Scientist: The target is a Cupin 2 conserved barrel domain protein from Chloroflexales: MNIEEVLHKVQHDGPATSINSEQLNVNLLHLSQGASIPQHINDELDVLFVVIQGTCKLFVDNQTTVLRTGMAAVVPAGRVRALRCTIGPLVYLTCHRRRAPLMPKIPERN

The starting nanobody, numbered sequentially along its chain, is: QVQLQESGGGLVQPGGSLRLSCAASGTTYGLNTMGWYRQAPGKERELVASIFDGGAMFYAESVEGRFTISRDNVKNTLYLQMNSLKPEDTAMYYCRDFGSNSWGQGTQVTVSS

Colleague: Every structure here, and every gain, loss or unchanged result, is computed rather than measured.

Scientist: What happens with leucine in place of the binder's Tyr29, tyrosine in place of Asp53 and tryptophan in place of Phe98?

Colleague: Predicted binding is far weaker. Originally, Tyr29 in CDR1 touches target Glu22, Asp53 in CDR2 hydrogen-bonds to target Asn25, Asn27 and His96, and Phe98 in CDR3 rests on target Pro15 and Ala16. The variant has no reliable pose, and no single change can be blamed.

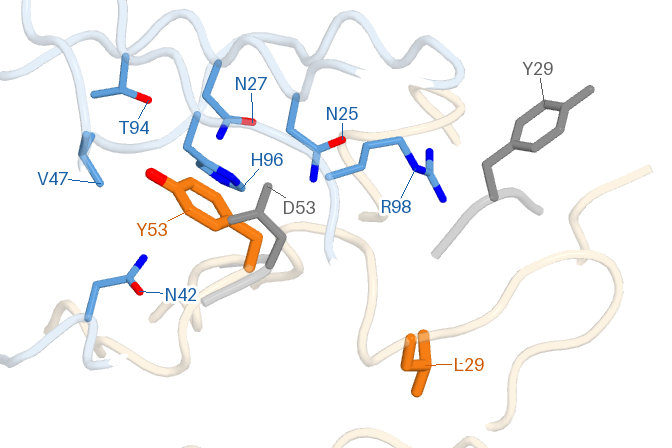
Tyrosine replacing Asp53 and leucine replacing Tyr29, with old side chains gray, new ones orange and target residues, including Asn25, His96 and Arg98, blue. Each close-up shows one of several predicted models, with close polar atoms joined by dashes; the text goes by what most predictions agree on, which may be fewer bonds.

Scientist: And isoleucine in place of Thr28, in CDR1?

Colleague: It ranks about the same. Neither residue keeps a steady contact with the target, and the starting sequence remains the working design.

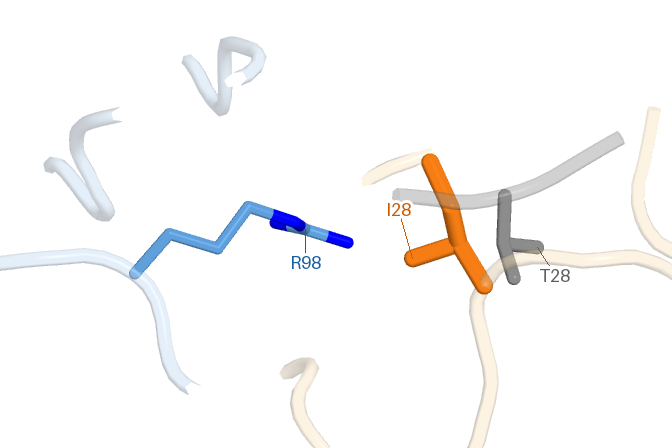
Isoleucine replacing Thr28, with target Arg98.

Scientist: How about aspartate in place of Thr33, leucine in place of Phe58 and serine in place of Gly99?

Colleague: That scores far below the working design. Thr33 in CDR1 ordinarily touches target Pro15 and hydrogen-bonds to Asn27, Phe58 in CDR2 lies against target Asp13 and Gly14, and Gly99 in CDR3 grazes the surface. The variant cannot be placed confidently, leaving the cause open.

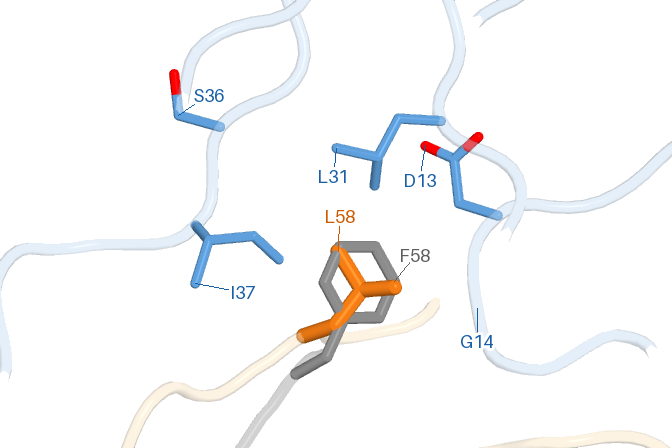
Leucine replacing Phe58, with target Asp13, Gly14 and Ile37.

Scientist: What does leucine in place of Phe98 do?

Colleague: It gives a better predicted binder, which becomes the working design. Leucine keeps the contact with target Pro15 and trades Ala16 for Thr17, while binder Asp53 loses its hydrogen bond to target Asn27. A smaller hydrophobic side chain may fit more comfortably, though the contacts don't clearly explain the gain.

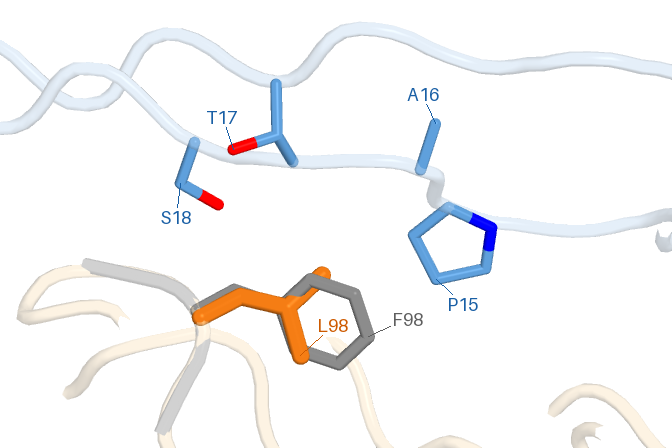
Leucine replacing Phe98, with target Pro15, Ala16 and Thr17.

Scientist: What about phenylalanine in place of Tyr29, arginine in place of Ser50 and methionine in place of Gly54?

Colleague: Predicted affinity is much lower, with no dependable pose. Before these changes, Tyr29's backbone bonds to target Arg98, and in CDR2, Ser50 sits against target Pro15 while Gly54 brushes target Arg99. Enlarging two small residues may crowd the interface.

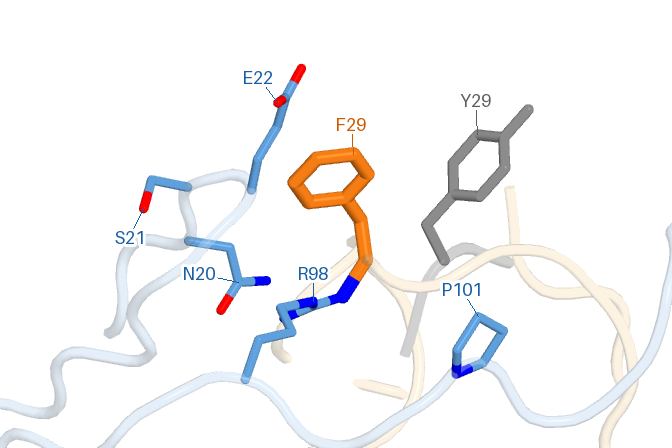
Phenylalanine replacing Tyr29, with target Glu22, Arg98 and Pro101.

Scientist: And arginine in place of Gly30, proline in place of Met57 and serine in place of Gly99?

Colleague: This ranks far lower. In the working design, Gly30 in CDR1 makes a backbone hydrogen bond to target Arg98, Met57 in CDR2 skims target Pro38, and Gly99 hardly reaches target Ser18 and Asn20. The variant's placement is too uncertain to explain the drop.

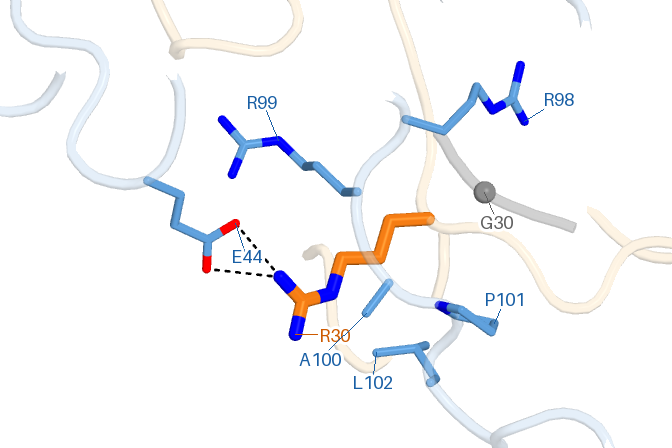
Arginine replacing Gly30, with target Arg98, Arg99 and Leu102.

Scientist: How do histidine in place of Asn32 and asparagine in place of both Phe58 and Leu98 fare?

Colleague: They make a far poorer predicted binder, without a trustworthy pose. Asn32 in CDR1 normally hydrogen-bonds to target Asn20 and Arg98, while Phe58 and Leu98 supply nonpolar packing. Small polar amides probably replace that packing badly, but this round cannot separate the effects.

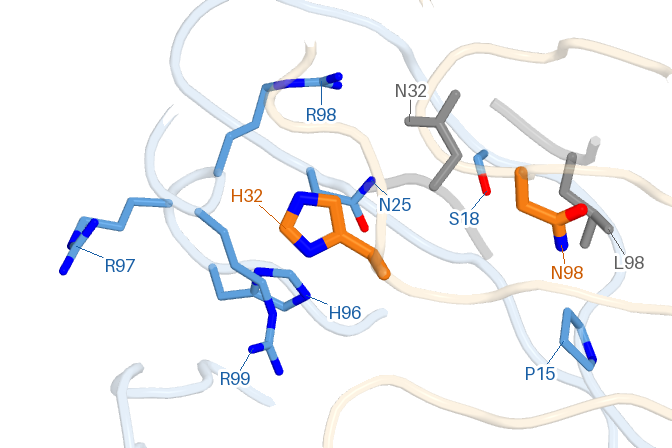
Asparagine replacing Leu98 and histidine replacing Asn32, with target Pro15, Asn25 and Arg98.

Scientist: What about just tryptophan in place of Leu98?

Colleague: It scores below the working design. Tryptophan still touches target Pro15 and Thr17 and adds a hydrogen bond to Pro15's backbone, but binder Arg96 loses its bond to the backbone of target Ala16. The bulky ring may disturb its neighbours. A pose survives, so tryptophan alone seems insufficient to explain the first round.

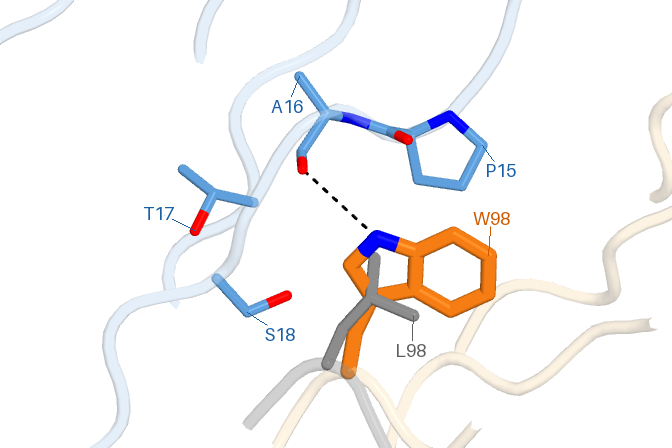
Tryptophan replacing Leu98, with target Pro15, Ala16 and Thr17.

Scientist: Take phenylalanine in place of Tyr29, lysine in place of Asn32 and methionine in place of Arg96. What follows?

Colleague: Predicted binding is much weaker, and no pose is convincing. Tyr29 and Asn32 both bond to target Arg98 beforehand, and Arg96 in CDR3 bonds to target Ala16. Lysine could repel the target's arginine, and methionine cannot donate Arg96's hydrogen bond, though neither effect is isolated.

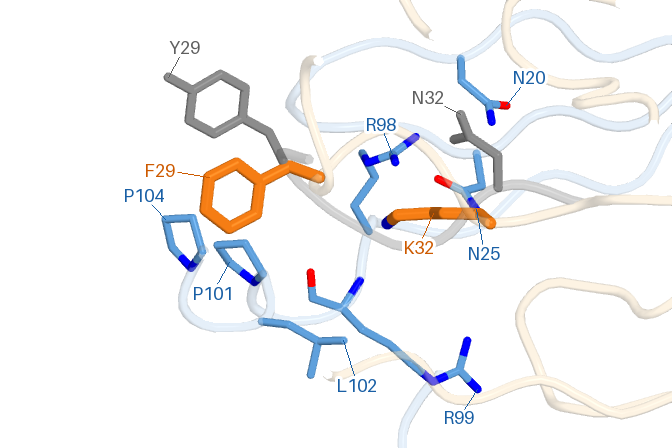
Phenylalanine replacing Tyr29 and lysine replacing Asn32, laid onto the earlier design's pose, with target Asn20 and Arg98.

Scientist: And glutamine in place of Phe58?

Colleague: That change alone ranks far lower. The working design's ring covers target Asp13, Gly14, Leu31 and Ile37, whereas the variant has no settled placement. This partly hydrophobic patch apparently needs more nonpolar surface than glutamine offers.

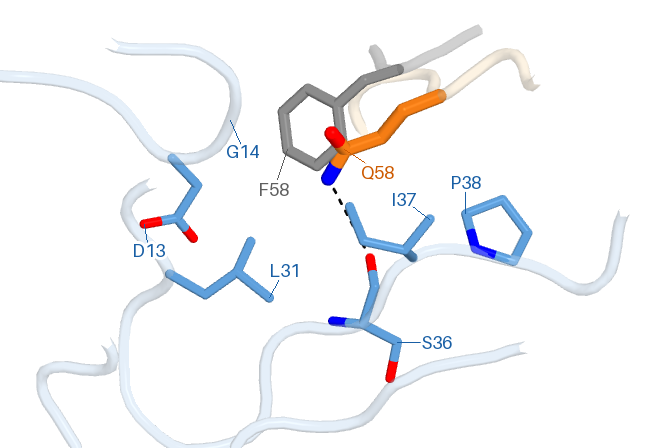
Glutamine replacing Phe58, with target Asp13, Gly14, Leu31 and Ile37.

Scientist: How does threonine in place of Leu98 compare?

Colleague: Its predicted affinity is far lower. Leucine's contacts with target Pro15 and Thr17 give way to an uncertain pose. Threonine is probably too short and polar; together with the phenylalanine and tryptophan results, this suggests a hydrophobic site of limited size.

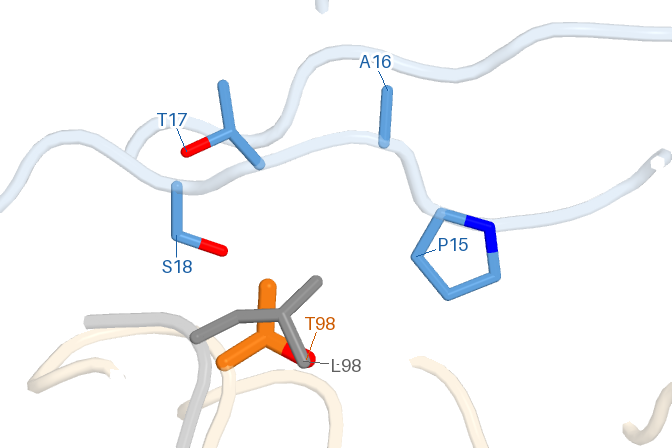
Threonine replacing Leu98, with target Pro15 and Thr17.

Scientist: What about methionine in place of Asn32?

Colleague: It is a much poorer predicted binder and cannot be positioned reliably. Methionine lacks the amide that hydrogen-bonds to target Asn20 and Arg98, suggesting that this site depends on suitable polar chemistry.

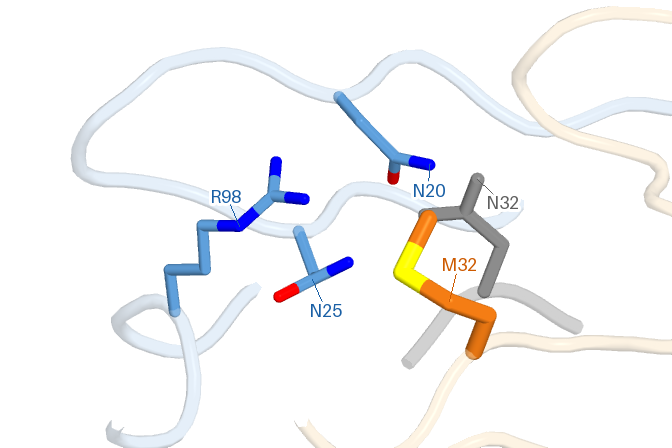
Methionine replacing Asn32, with target Asn20, Asn25 and Arg98.

Scientist: And isoleucine in place of Thr28, aspartate in place of Asn32 and phenylalanine in place of Leu98?

Colleague: Predicted binding is far stronger, and all three enter the working design. Asp32 exchanges asparagine's contacts for a salt bridge with target Arg98 and a hydrogen bond to Asn25. Position 28, previously unengaged, pairs backbone to backbone with target Leu102, and Phe98 returns to target Pro15 and Ala16. Binder Tyr29 and Gly30 lose their backbone bonds to target Arg98, with Tyr29 now against target Ala100 and Pro101.

Only Asp32 distinguishes this design from the neutral second-round variant. That points to aspartate, at least alongside Ile28, probably because its negative charge complements the target's arginine.

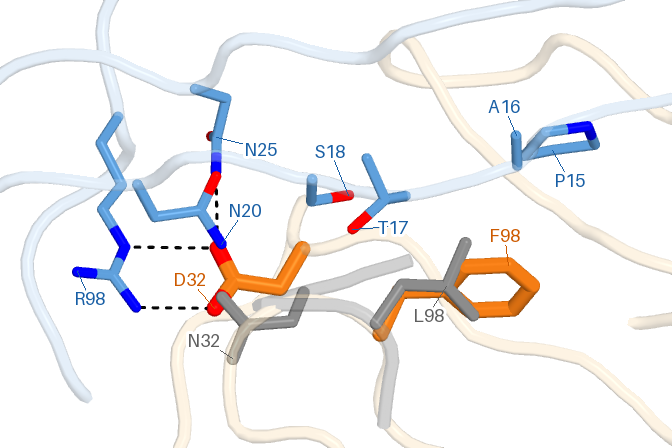
Phenylalanine replacing Leu98 and aspartate replacing Asn32, with target Pro15, Asn25 and Arg98.

Scientist: What do arginine in place of Gly30, proline in place of Met57 and serine in place of Gly99 do on this background?

Colleague: The variant ranks higher and becomes the working design. Where Gly30 has no lasting contact, Arg30 lies along target Arg99 and Leu102 and hydrogen-bonds to Ala100's backbone. Two glancing contacts also firm up: Pro57 nestles against target Pro38 and His40, and Ser99 hydrogen-bonds to target Asn20. Binder Thr33 gains a bond to target Ser18, while Asp32 loses its bond to target Asn25.

The same trio ranks far lower in round six, so context matters. Perhaps Asp32 helps an added positive charge sit near the target's arginines, but no single change can take the credit.

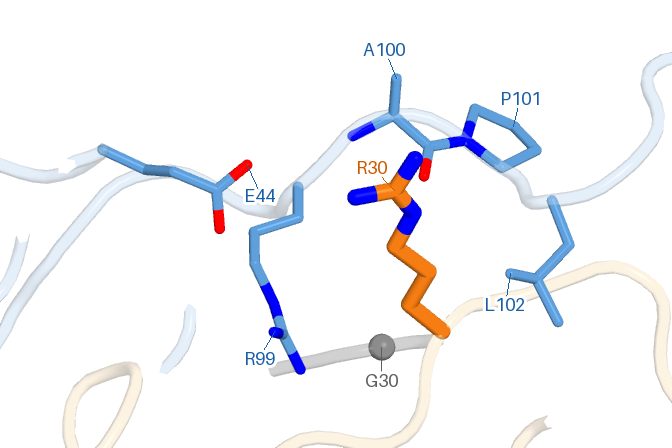
Arginine replacing Gly30, with target Arg99, Ala100 and Leu102.

Scientist: How about arginine in place of Ser50, glutamine in place of Phe52 and threonine in place of Ser99?

Colleague: It scores far below the working design, with no credible pose. Ser50 and Phe52 in CDR2 normally meet target Pro15, the ring also reaching target Leu29 and Ile37, while Ser99 bonds to target Asn20. Putting charged and polar groups against that hydrophobic patch is one plausible cause.

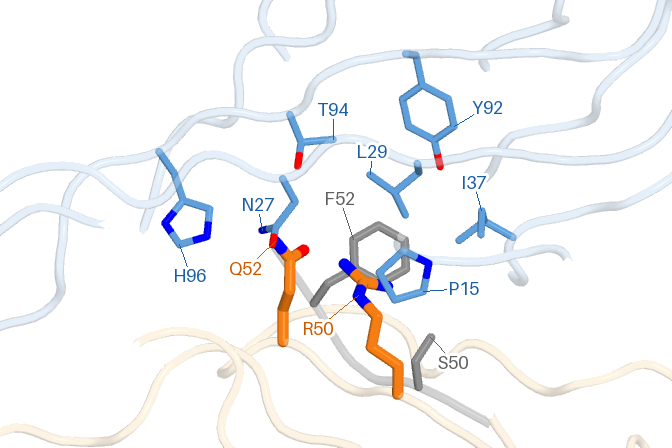
Glutamine replacing Phe52 and arginine replacing Ser50, with target Pro15, Leu29 and Ile37.

Scientist: And proline in place of Ile28, tryptophan in place of Arg30 and lysine in place of Ser50?

Colleague: Predicted affinity is much lower, and the placement becomes doubtful. Proline might disrupt Ile28's backbone pairing with target Leu102, tryptophan might not fit Arg30's site along target Arg99, and lysine might crowd target Pro15. Every round with a long, positive residue at binder position 50 fares badly, but always alongside other changes.

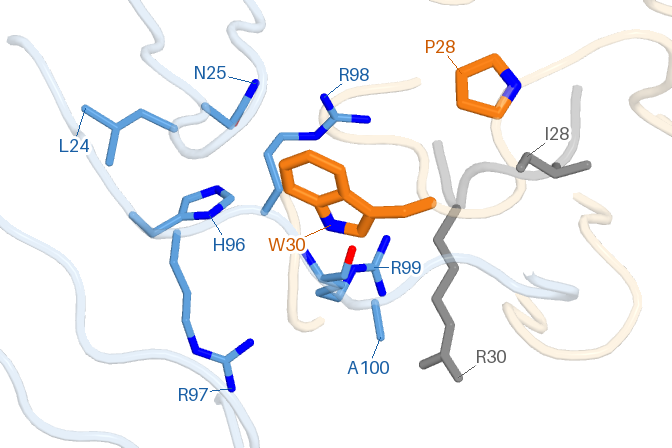
Tryptophan replacing Arg30 and proline replacing Ile28, laid onto the earlier design's pose, with target Arg98, Arg99 and Ala100.

Scientist: What about isoleucine in place of Asp32, leucine in place of Phe52 and isoleucine in place of Tyr59?

Colleague: That ranks far lower. Ile32 loses the salt bridge to target Arg98, Leu52 keeps target Pro15 and Leu29 but misses Ile37, and Ile59 in CDR2 gives up tyrosine's contact with target Pro38. Binder Arg30 and Thr33 also lose hydrogen bonds. These losses probably add up, though their shares are unknown.

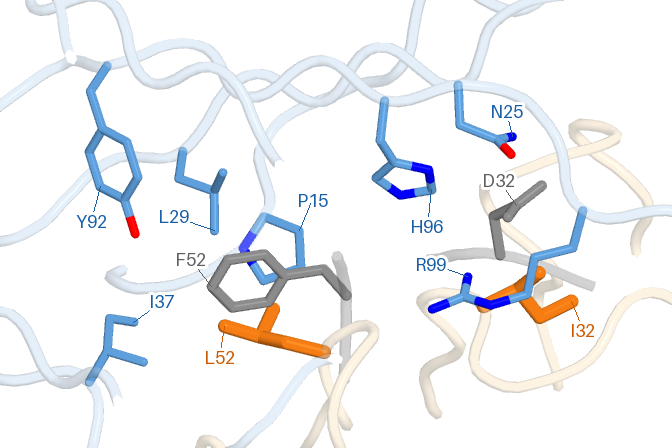
Leucine replacing Phe52 and isoleucine replacing Asp32, with target Pro15, Asn25, Leu29 and Ile37.

Scientist: Which design ranks highest overall?

Colleague: The one from round fourteen, carrying Ile28, Arg30, Asp32, Pro57 and Ser99. It ranks far above the start and has a confidently predicted interface: QVQLQESGGGLVQPGGSLRLSCAASGTIYRLDTMGWYRQAPGKERELVASIFDGGAPFYAESVEGRFTISRDNVKNTLYLQMNSLKPEDTAMYYCRDFSSNSWGQGTQVTVSS

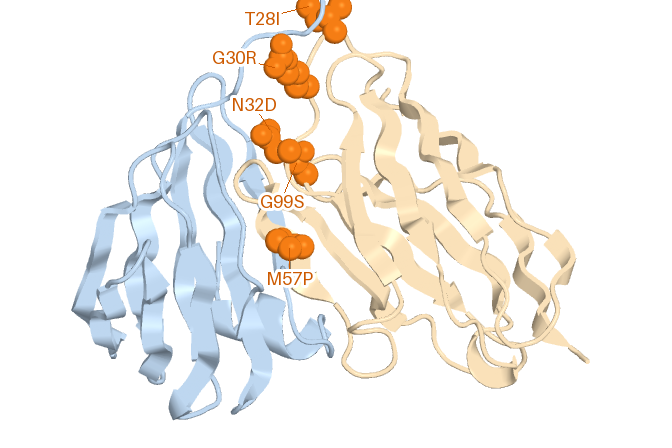
The whole final complex, with the target pale blue, the binder pale orange and side chains that differ from the start as orange spheres.

Scientist: So what does this target want from a binder?

Colleague: The predictions favor nonpolar cover around target Pro15, Leu29, Leu31 and Ile37. Binder Phe52 and Phe58 provide it, with leucine or phenylalanine at 98. They also favor aspartate at binder position 32, facing target Arg98, and hydrogen-bonding side chains at binder 33, 53 and 99 for the target's polar strand residues Ser18, Asn20, Asn27 and Thr94. In the best design, binder Ile28 and Arg30 hold the target loop from Arg99 to Leu102, while Pro57 and Tyr59 meet target Pro38. The Arg30, Pro57 and Ser99 trio helps only on the background containing Ile28, Asp32 and Phe98.

The clearest things to avoid in the binder are methionine at 32, glutamine at 58, and threonine or tryptophan at 98. More tentatively, the predictions favor keeping position 50 small and uncharged.